Client: What is the starting design, and how does it sit? The target is the phage gp6-like head-tail connector protein from Snodgrassella alvi.

Target: MSIVALSEVKQHLRYDDSESDVILELYINAAEAFIKKYLNQTDVDLSNIAIKQAALLLIGHWDADRNGGSSELPNGQHLPSAVLALLEPFRMPLVV

Starting nanobody: EVQLVESGGGLVQAGGSLRLSCVASGIPISDILLAWYRQPPGNERDWVATIYDDKTGYADSVKGRFTVSRDNAKNTLYLQMNSLEPEDTATYYCWDKINYIWGQGTLVTVSS

The two are predicted to dock like this:
């Protein structure tokens, strides 16, 4: 079961055609893989609304950048802070 | 650490071809969302192509002329650029959109 459906992504990003379906499916797969790795645990419910919202935000970030965003690339770039904030309560921290 | 190094840029005449390489280290390329971007002189960065797993996407301006591919054994992403036009002149960057790592860029100059 994917973390978000293509239809949910298209509603979130306001697409009403299928021209971008291939790239959006690519982003869905990449976002799911990343979030599973970032959370680093097997007991989390990936259907949780906060986790789904994080996936939608991440996909939207990648999609906006694909469509010719004007952002500068800062040194030390990282995930959007809103994505990290949504995921942090579910993350298994590394043991020191 | 994840590191990306682009190469293969140079001077080419219009109608010519070049193949760019992006060598990844520190992570298998199968685990990352990779994209080619380009920045024309004095202009904003433009998306060129994206690859994840075995799926690809292209900007309309390069469809049919550019092909992105990968070689997992060499941990390398390629951009094959054919039928080059002066408007393709730019510094080309390989970008890991998951780990947010950019390469240093490789300059492509297309003369008329």
């Amino acid at each position: 079961m994917s973390i978000v459906a293509l239809s949910e992504v298209k509603q979130h990003l306001r697409y009403d055609d299928s021209e971008s379906d291939v790239i959006l499916e690519l982003y869905i797969n990449a976002a799911e893989a990343f979030i599973k790795k970032y959370l680093n645990q097997t007991d989390v419910d990936l259907s949780n609304i906060a986790i789904k919202q994080a996936a939608l935000l991440l996909i939207g970030h990648w999609d906006a950048d694909r469509n010719g965003g004007s952002s500068e690339l800062p040194n030390g770039q990282h995930l959007p802070s809103a994505v990290l904030a949504l995921l942090e309560p579910f993350r298994m921290p590394l043991v020191v | 650490e994840v590191q990306l190094v682009e190469s293969g840029g140079g001077l080419v005449q219009a109608g010519g071809s070049l193949r760019l390489s992006c060598v990844a280290s520190g992570i298998p390329i199968s685990d990352i969302l990779l994209a080619w971007y380009r920045q024309p002189p004095g202009n904003e960065r433009d998306w060129v192509a994206t690859i994840y797993d075995d799926k690809t996407g292209y900007a309309d301006s390069v469809k049919g002329r550019f092909t992105v591919s990968r070689d997992n054994a060499k941990n390398t992403l390629y951009l094959q650029m054919n039928s080059l036009e002066p408007e393709d002149t730019a510094t080309y960057y390989c970008w890991d959109k998951i780990n947010y790592i950019w390469g240093q860029g490789t300059l492509v100059t297309v003369s008329s």

Consultant: Every structure and binding outcome here is computed, not measured. Numbering is sequential along each chain, with no antibody scheme. The nanobody's Leu33 in CDR1 and Thr50, Tyr52 and Lys55 in CDR2 cover a helical stretch of the target from Ile23 to Ala30. In CDR3, Lys97 and Ile98 meet target Trp62, while Tyr100 reaches target His61 and a neighboring loop. Framework residues add contacts around target Asp65, Arg66 and Leu73.

Client: What does Y52I/T56F/Y100Q do?

Consultant: Binder Tyr52 lies against target Leu26, Asn29 and Ala30, and Thr56 grazes Val22 and Leu26. Tyr100 hydrogen-bonds to His61 and touches Gln77, His78 and Leu79. The design is predicted to destabilize the complex severely, with no reliable placement. Losing two aromatic faces may be the cost.

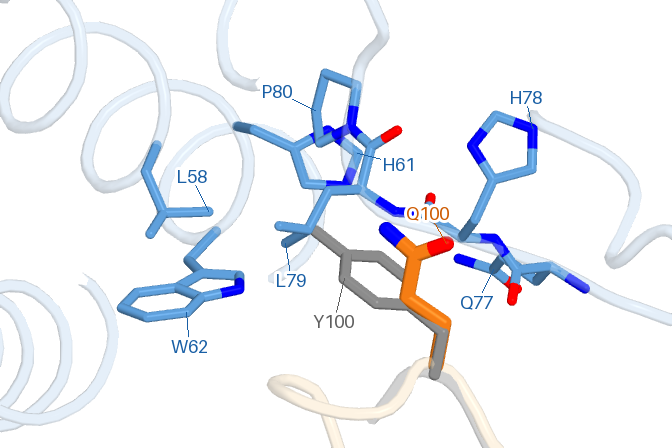
Y100Q laid onto the earlier pose near target His61, Gln77 and His78, with the old side chain gray, the new one orange and target residues blue. Only one of the repeated predictions is pictured each time, with dashes for its possible hydrogen bonds; a bond that most other predictions lack is treated as absent in the text.

Client: And Y52H/Y100D, at the same two tyrosines?

Consultant: That pair is computed to be unfavorable, and its pose is uncertain. Histidine is more polar than the ring it replaces, and aspartate may be too short to reach target His61.

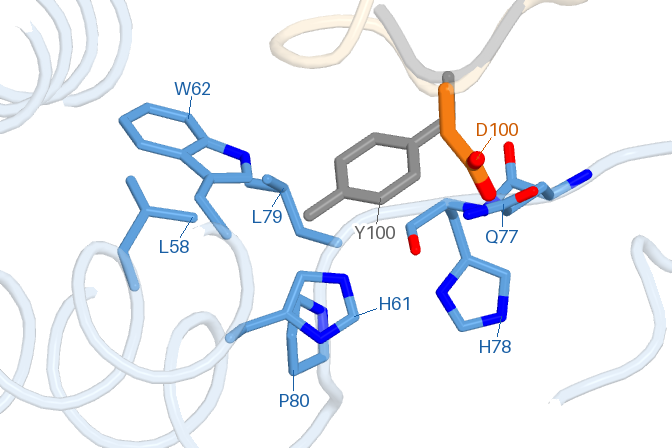
Y100D laid onto the earlier pose near target His61, Gln77 and His78.

Client: How does L33F/W95H fare?

Consultant: Binder Leu33 nestles among target Tyr27, Ala30 and Trp62, and Trp95 rests against Asp65. The predictions make this strongly unfavorable and give no dependable pose. Phenylalanine may crowd its recess, or histidine may cover too little surface.

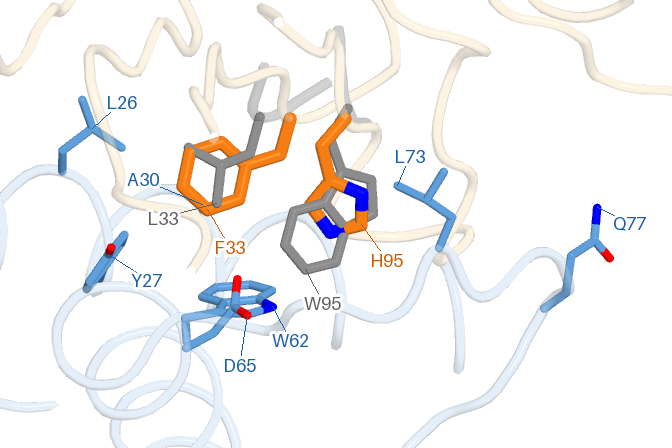
L33F/W95H among target Tyr27, Ala30, Trp62 and Asp65.

Client: What about Y100R alone?

Consultant: It replaces the ring that spans target His61 and the Gln77 loop, and it is predicted to destabilize the complex. The pose is doubtful, but a flexible chain may not make up for that flat surface here.

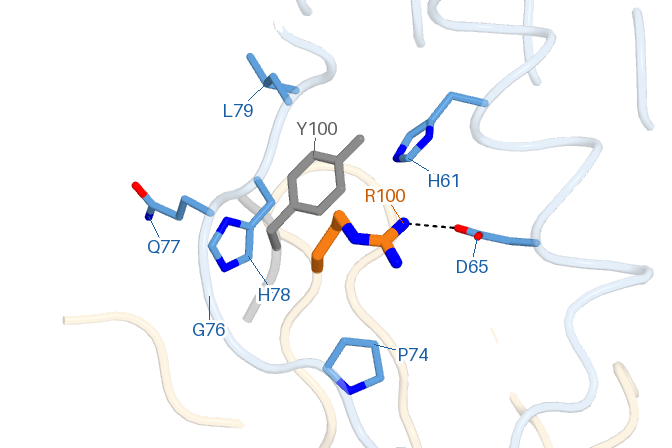
Y100R near target His61, Asp65 and Gln77.

Client: What happens with L33V/I98T?

Consultant: Binder Leu33 and Ile98 both touch target Trp62, and Ile98 also meets Phe34. A large destabilization is predicted, with no trustworthy pose. Both replacements are smaller and threonine is polar, so this hydrophobic patch is probably left underfilled.

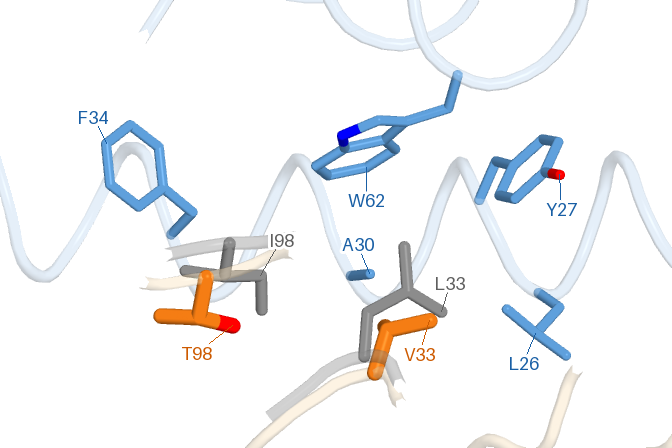
L33V/I98T laid onto the earlier pose beside target Tyr27, Phe34 and Trp62.

Client: And I32L/Y52F?

Consultant: Binder Ile32 has no lasting target contact, while Tyr52 covers Leu26, Asn29 and Ala30. This design is predicted to stabilize the complex and becomes the best design so far. Leu32 stays off the target, and Phe52 keeps the old contacts and adds Ala33. A ring without a hydroxyl plausibly suits these alanines, though Leu32 could help indirectly.

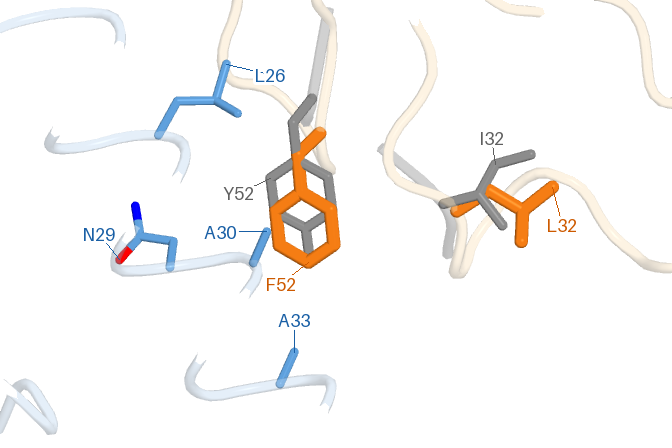
I32L/Y52F, with target Leu26, Asn29, Ala30 and Ala33.

Client: Building on that, what does D31E/L33W/T56S give?

Consultant: Binder Asp31 forms a salt bridge with target Lys37, Leu33 fills its recess by Trp62, and Thr56 skims Val22 and Leu26. The combination is computed to be highly unfavorable, and the nanobody cannot be placed with confidence. Tryptophan's bulk is my main suspect, as the other substitutions are mild.

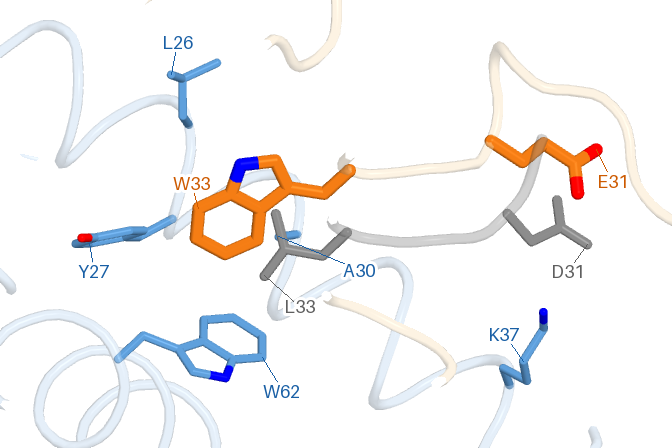
D31E/L33W near target Tyr27, Ala30, Lys37 and Trp62.

Client: How does Y100R do in this background?

Consultant: Binder Tyr100 here hydrogen-bonds to target His61 and touches Gln77 and His78. The substitution is computed to be unfavorable. Arg100 trades those contacts for a salt bridge with Asp65. Binder Trp47 loses target Ile23 and Arg66, while Tyr37 gains Arg66 and Asn67, and Lys97 gains Tyr27. The new contacts apparently do not repay the losses.

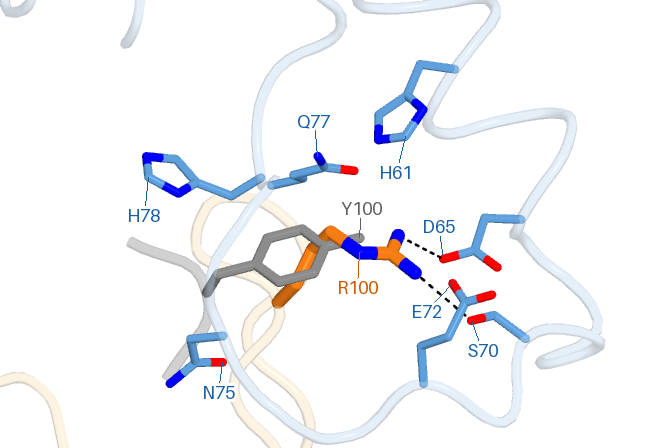
Y100R with target His61, Asp65, Gln77 and His78.

Client: What about F52L/Y100F?

Consultant: Binder Phe52 covers the target helix from Leu26 to Ala33, and Tyr100 bonds to His61. The pair is predicted to destabilize the complex greatly, leaving the pose unresolved. Leucine lacks the flat ring and phenylalanine the hydrogen-bonding hydroxyl, and either loss could matter.

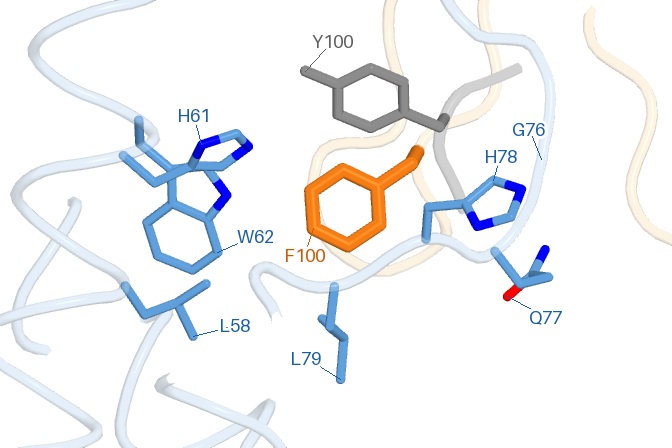
Y100F near target His61, Gln77 and His78.

Client: And K97E?

Consultant: Binder Lys97 lies against target Trp62 and hydrogen-bonds to it through both backbone and side chain. Reversing the charge is computed to be favorable, so this is now the best design so far. Glu97 keeps only the backbone bond and sits near the like-charged Asp65, while binder Tyr37 gains a contact with target Arg66. These contacts do not readily explain the gain, although removing a positive charge near Arg66 might help.

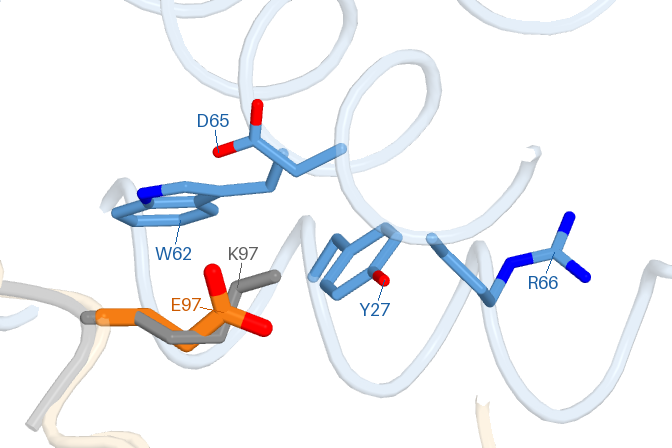
K97E among target Tyr27, Trp62, Asp65 and Arg66.

Client: From there, what does W95L/E97Y do?

Consultant: Binder Trp95 leans on target Asp65, and Glu97 has its backbone bond to Trp62. Together the substitutions are predicted to destabilize the complex. Tyr97 contacts Trp62 and Asp65 but lacks that bond, Leu95 hardly reaches Asp65, and binder Tyr37 loses Arg66. The new ring apparently cannot offset these losses.

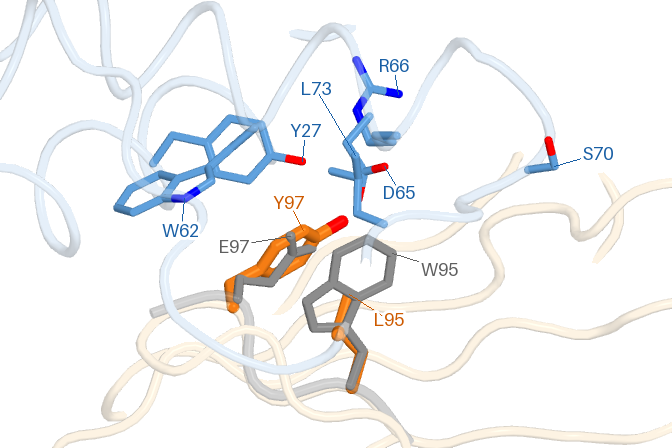
W95L/E97Y near target Trp62, Asp65 and Arg66.

Client: What about P28S?

Consultant: Binder Pro28, in CDR1, makes no consistent contact with the target. The substitution is computed to be about neutral and is not kept. Serine makes no steady contact either, which probably explains the indifference.

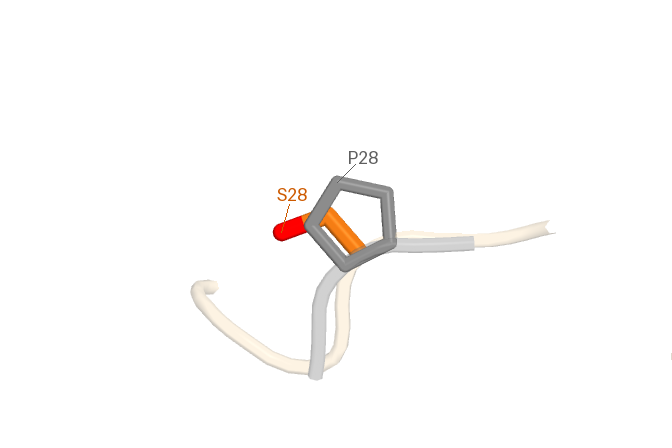
P28S, with no target residue close enough to be drawn.

Client: And L33F/E97L?

Consultant: Binder Leu33 and Glu97 both meet target Trp62, the first by hydrophobic contact and the second through its backbone. The computed effect is very unfavorable, with no credible pose. Crowding at 33 may contribute, as may a greasy side chain beside target Asp65.

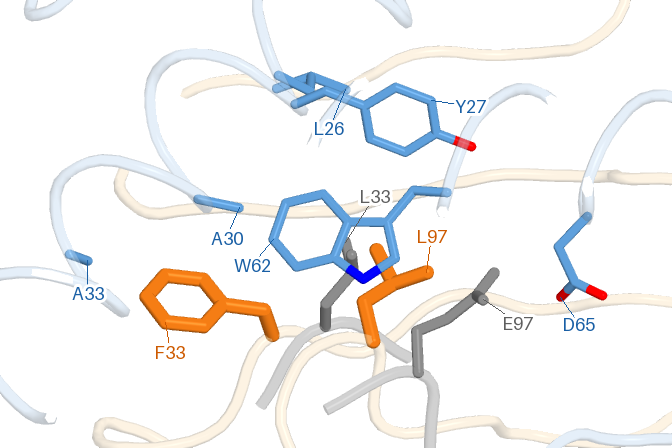
L33F/E97L around target Tyr27, Ala30, Trp62 and Asp65.

Client: What does T50F/F52N/K55N do to CDR2?

Consultant: All three binder residues touch target Leu26. Thr50 also meets Ile23, Lys55 meets Asn29, and Phe52 extends to Ala33. A severe destabilization is predicted, and the pose is unreliable. The design adds bulk at 50 while putting short polar groups over a largely hydrophobic surface, and either could be responsible.

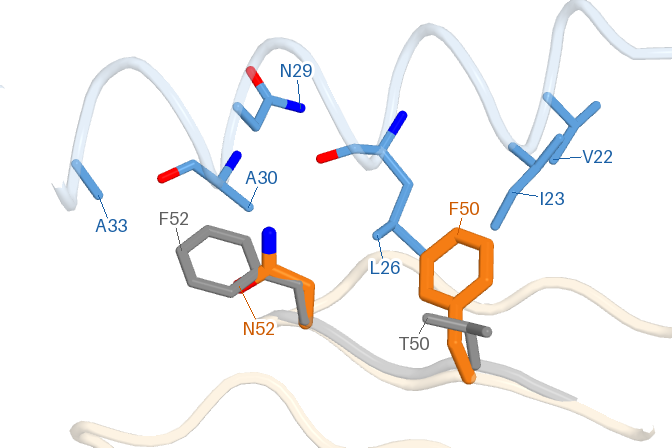
T50F/F52N laid onto the earlier pose along target Ile23, Leu26 and Ala30.

Client: How about L33F/I98M?

Consultant: Binder Leu33 touches target Tyr27, Ala30 and Trp62, and Ile98 touches Phe34 and Trp62. The design is computed to be unfavorable. Those contacts all persist, with Phe33 adding Leu26 and Met98 adding Ala30. Wider contact need not mean better fit, and the larger or more flexible side chains may sit less comfortably.

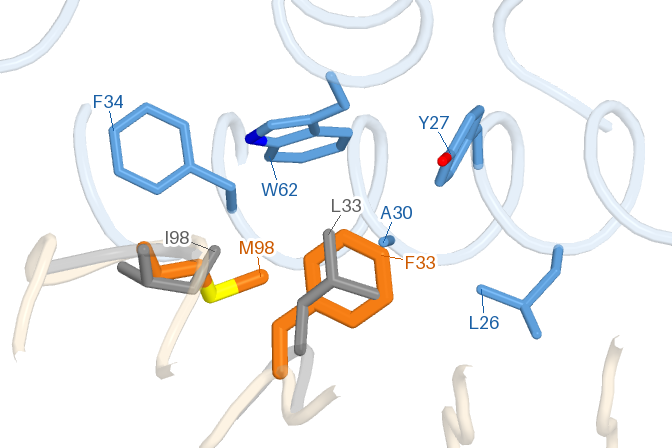
L33F/I98M with target Leu26, Ala30, Phe34 and Trp62.

Client: And K55R/G57F/I98R?

Consultant: Binder Lys55 lies along target Leu26 and Asn29, Gly57 brushes Val22 and Leu26, and Ile98 sits by Phe34 and Trp62. This set is predicted to destabilize the complex sharply, and no convincing pose emerges. Arg98 would bring a charge into a hydrophobic patch near target Lys37, and Phe57 may lack room.

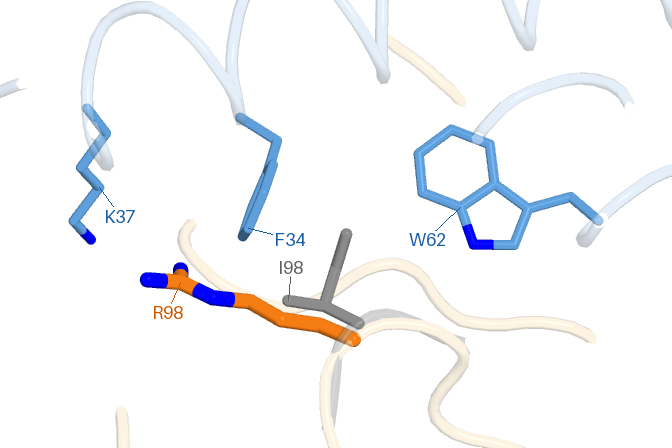
I98R laid onto the earlier pose near target Phe34, Lys37 and Trp62.

Client: What does T50Y do by itself?

Consultant: Binder Thr50 tucks against target Ile23 and Leu26. Tyrosine there is computed to be strongly unfavorable, with the placement in doubt. The space probably cannot take a ring, which would also fit the design containing T50F.

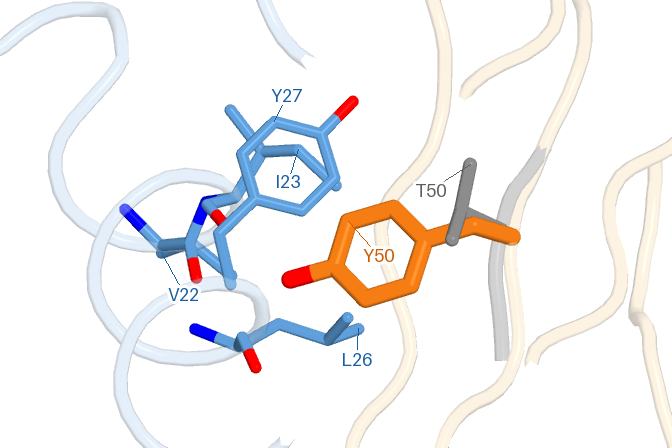
T50Y laid onto the earlier pose beside target Ile23, Leu26 and Tyr27.

Client: And T56F by itself?

Consultant: Binder Thr56 only grazes target Val22 and Leu26. The predicted stability is essentially unchanged, and the substitution is not kept. Phe56 makes equally marginal contact, suggesting that this side chain points mostly away.

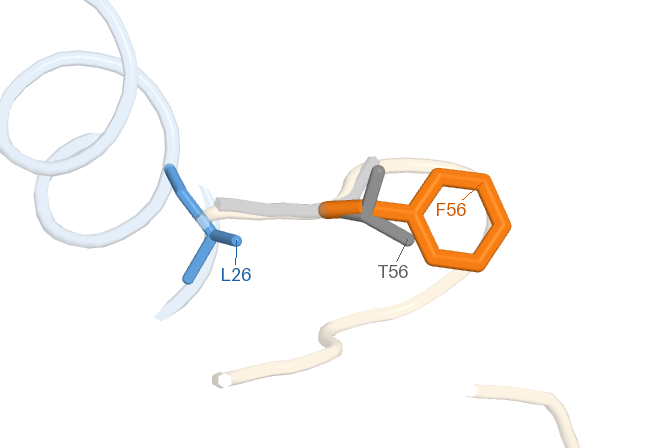
T56F near target Leu26.

Client: What about P28S/G57A/Y100R?

Consultant: Binder Pro28 is off the interface, Gly57 brushes target Val22 and Leu26, and Tyr100 bonds to His61 and touches Gln77, His78 and Leu79. The design is predicted to stabilize the complex and is kept. Ser28 stays off the target, while Ala57 settles against Val22 and Ile23. Arg100 hydrogen-bonds to His61, forms a salt bridge with Asp65, touches Gln77 and makes a backbone-to-backbone bond with Gly76. Binder Glu97 gains contact with Asp65 but loses its bond to Trp62, and Tyr37 loses one to Arg66's backbone.

Y100R alone is computed to be unfavorable in both Lys97 backgrounds, so context may matter. Glu97 could make a positive charge more welcome, or the new methyl at 57 could supply the gain. No design separates these possibilities.

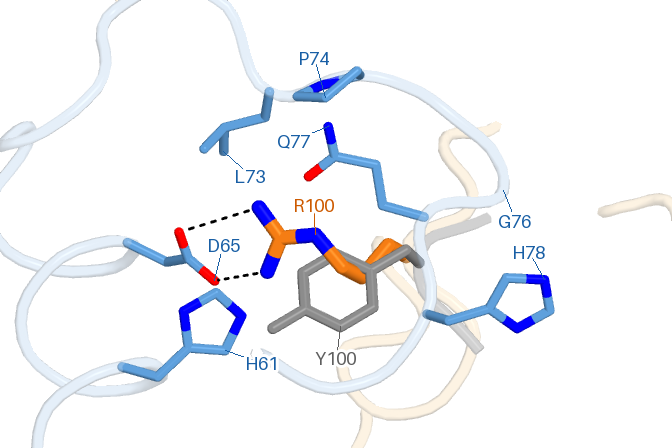
Y100R with target His61, Asp65, Gly76 and Gln77.

Client: Which design comes out best overall?

Consultant: That one, which carries P28S/I32L/Y52F/G57A/K97E/Y100R. It is computed to be far more favorable than the start, with a confidently modelled interface.

Final nanobody: EVQLVESGGGLVQAGGSLRLSCVASGISISDLLLAWYRQPPGNERDWVATIFDDKTAYADSVKGRFTVSRDNAKNTLYLQMNSLEPEDTATYYCWDEINRIWGQGTLVTVSS

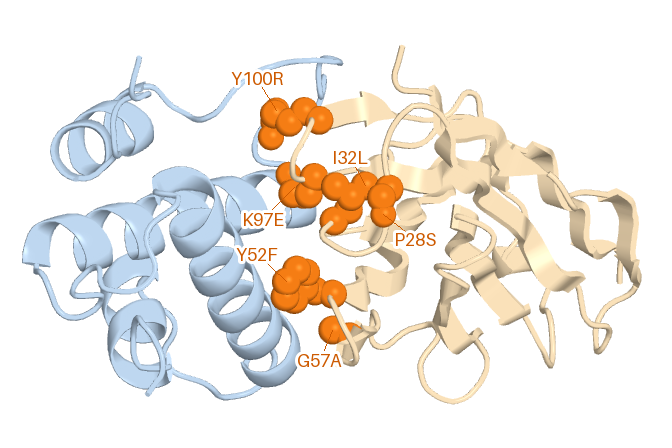
The final complex, with the target pale blue, the binder pale orange and side chains that differ from the start as orange spheres.

Client: So what does this target want from a binder?

Consultant: The predictions favor closely sized side chains along the target helix from Val22 to Phe34: the binder's Leu33, Phe52 and Ile98 for hydrophobic contact, with small residues such as Thr50 and Ala57 by target Ile23. Around that core, the favored design pairs Asp31 with target Lys37, places Trp47, Trp95 and Trp102 against target Arg66 or Leu73, and sets Glu97 and Arg100 near target Trp62, Asp65 and His61. Glutamate at 97 is favored over lysine on its own, whereas arginine at 100 is favored only in combination. Binder positions 28 and 56 appear tolerant.

The predictions argue against a large ring at 50. They also disfavor resizing Leu33, replacing the phenyl ring at 52 or putting polar residues at 98, though that evidence comes only from combined substitutions.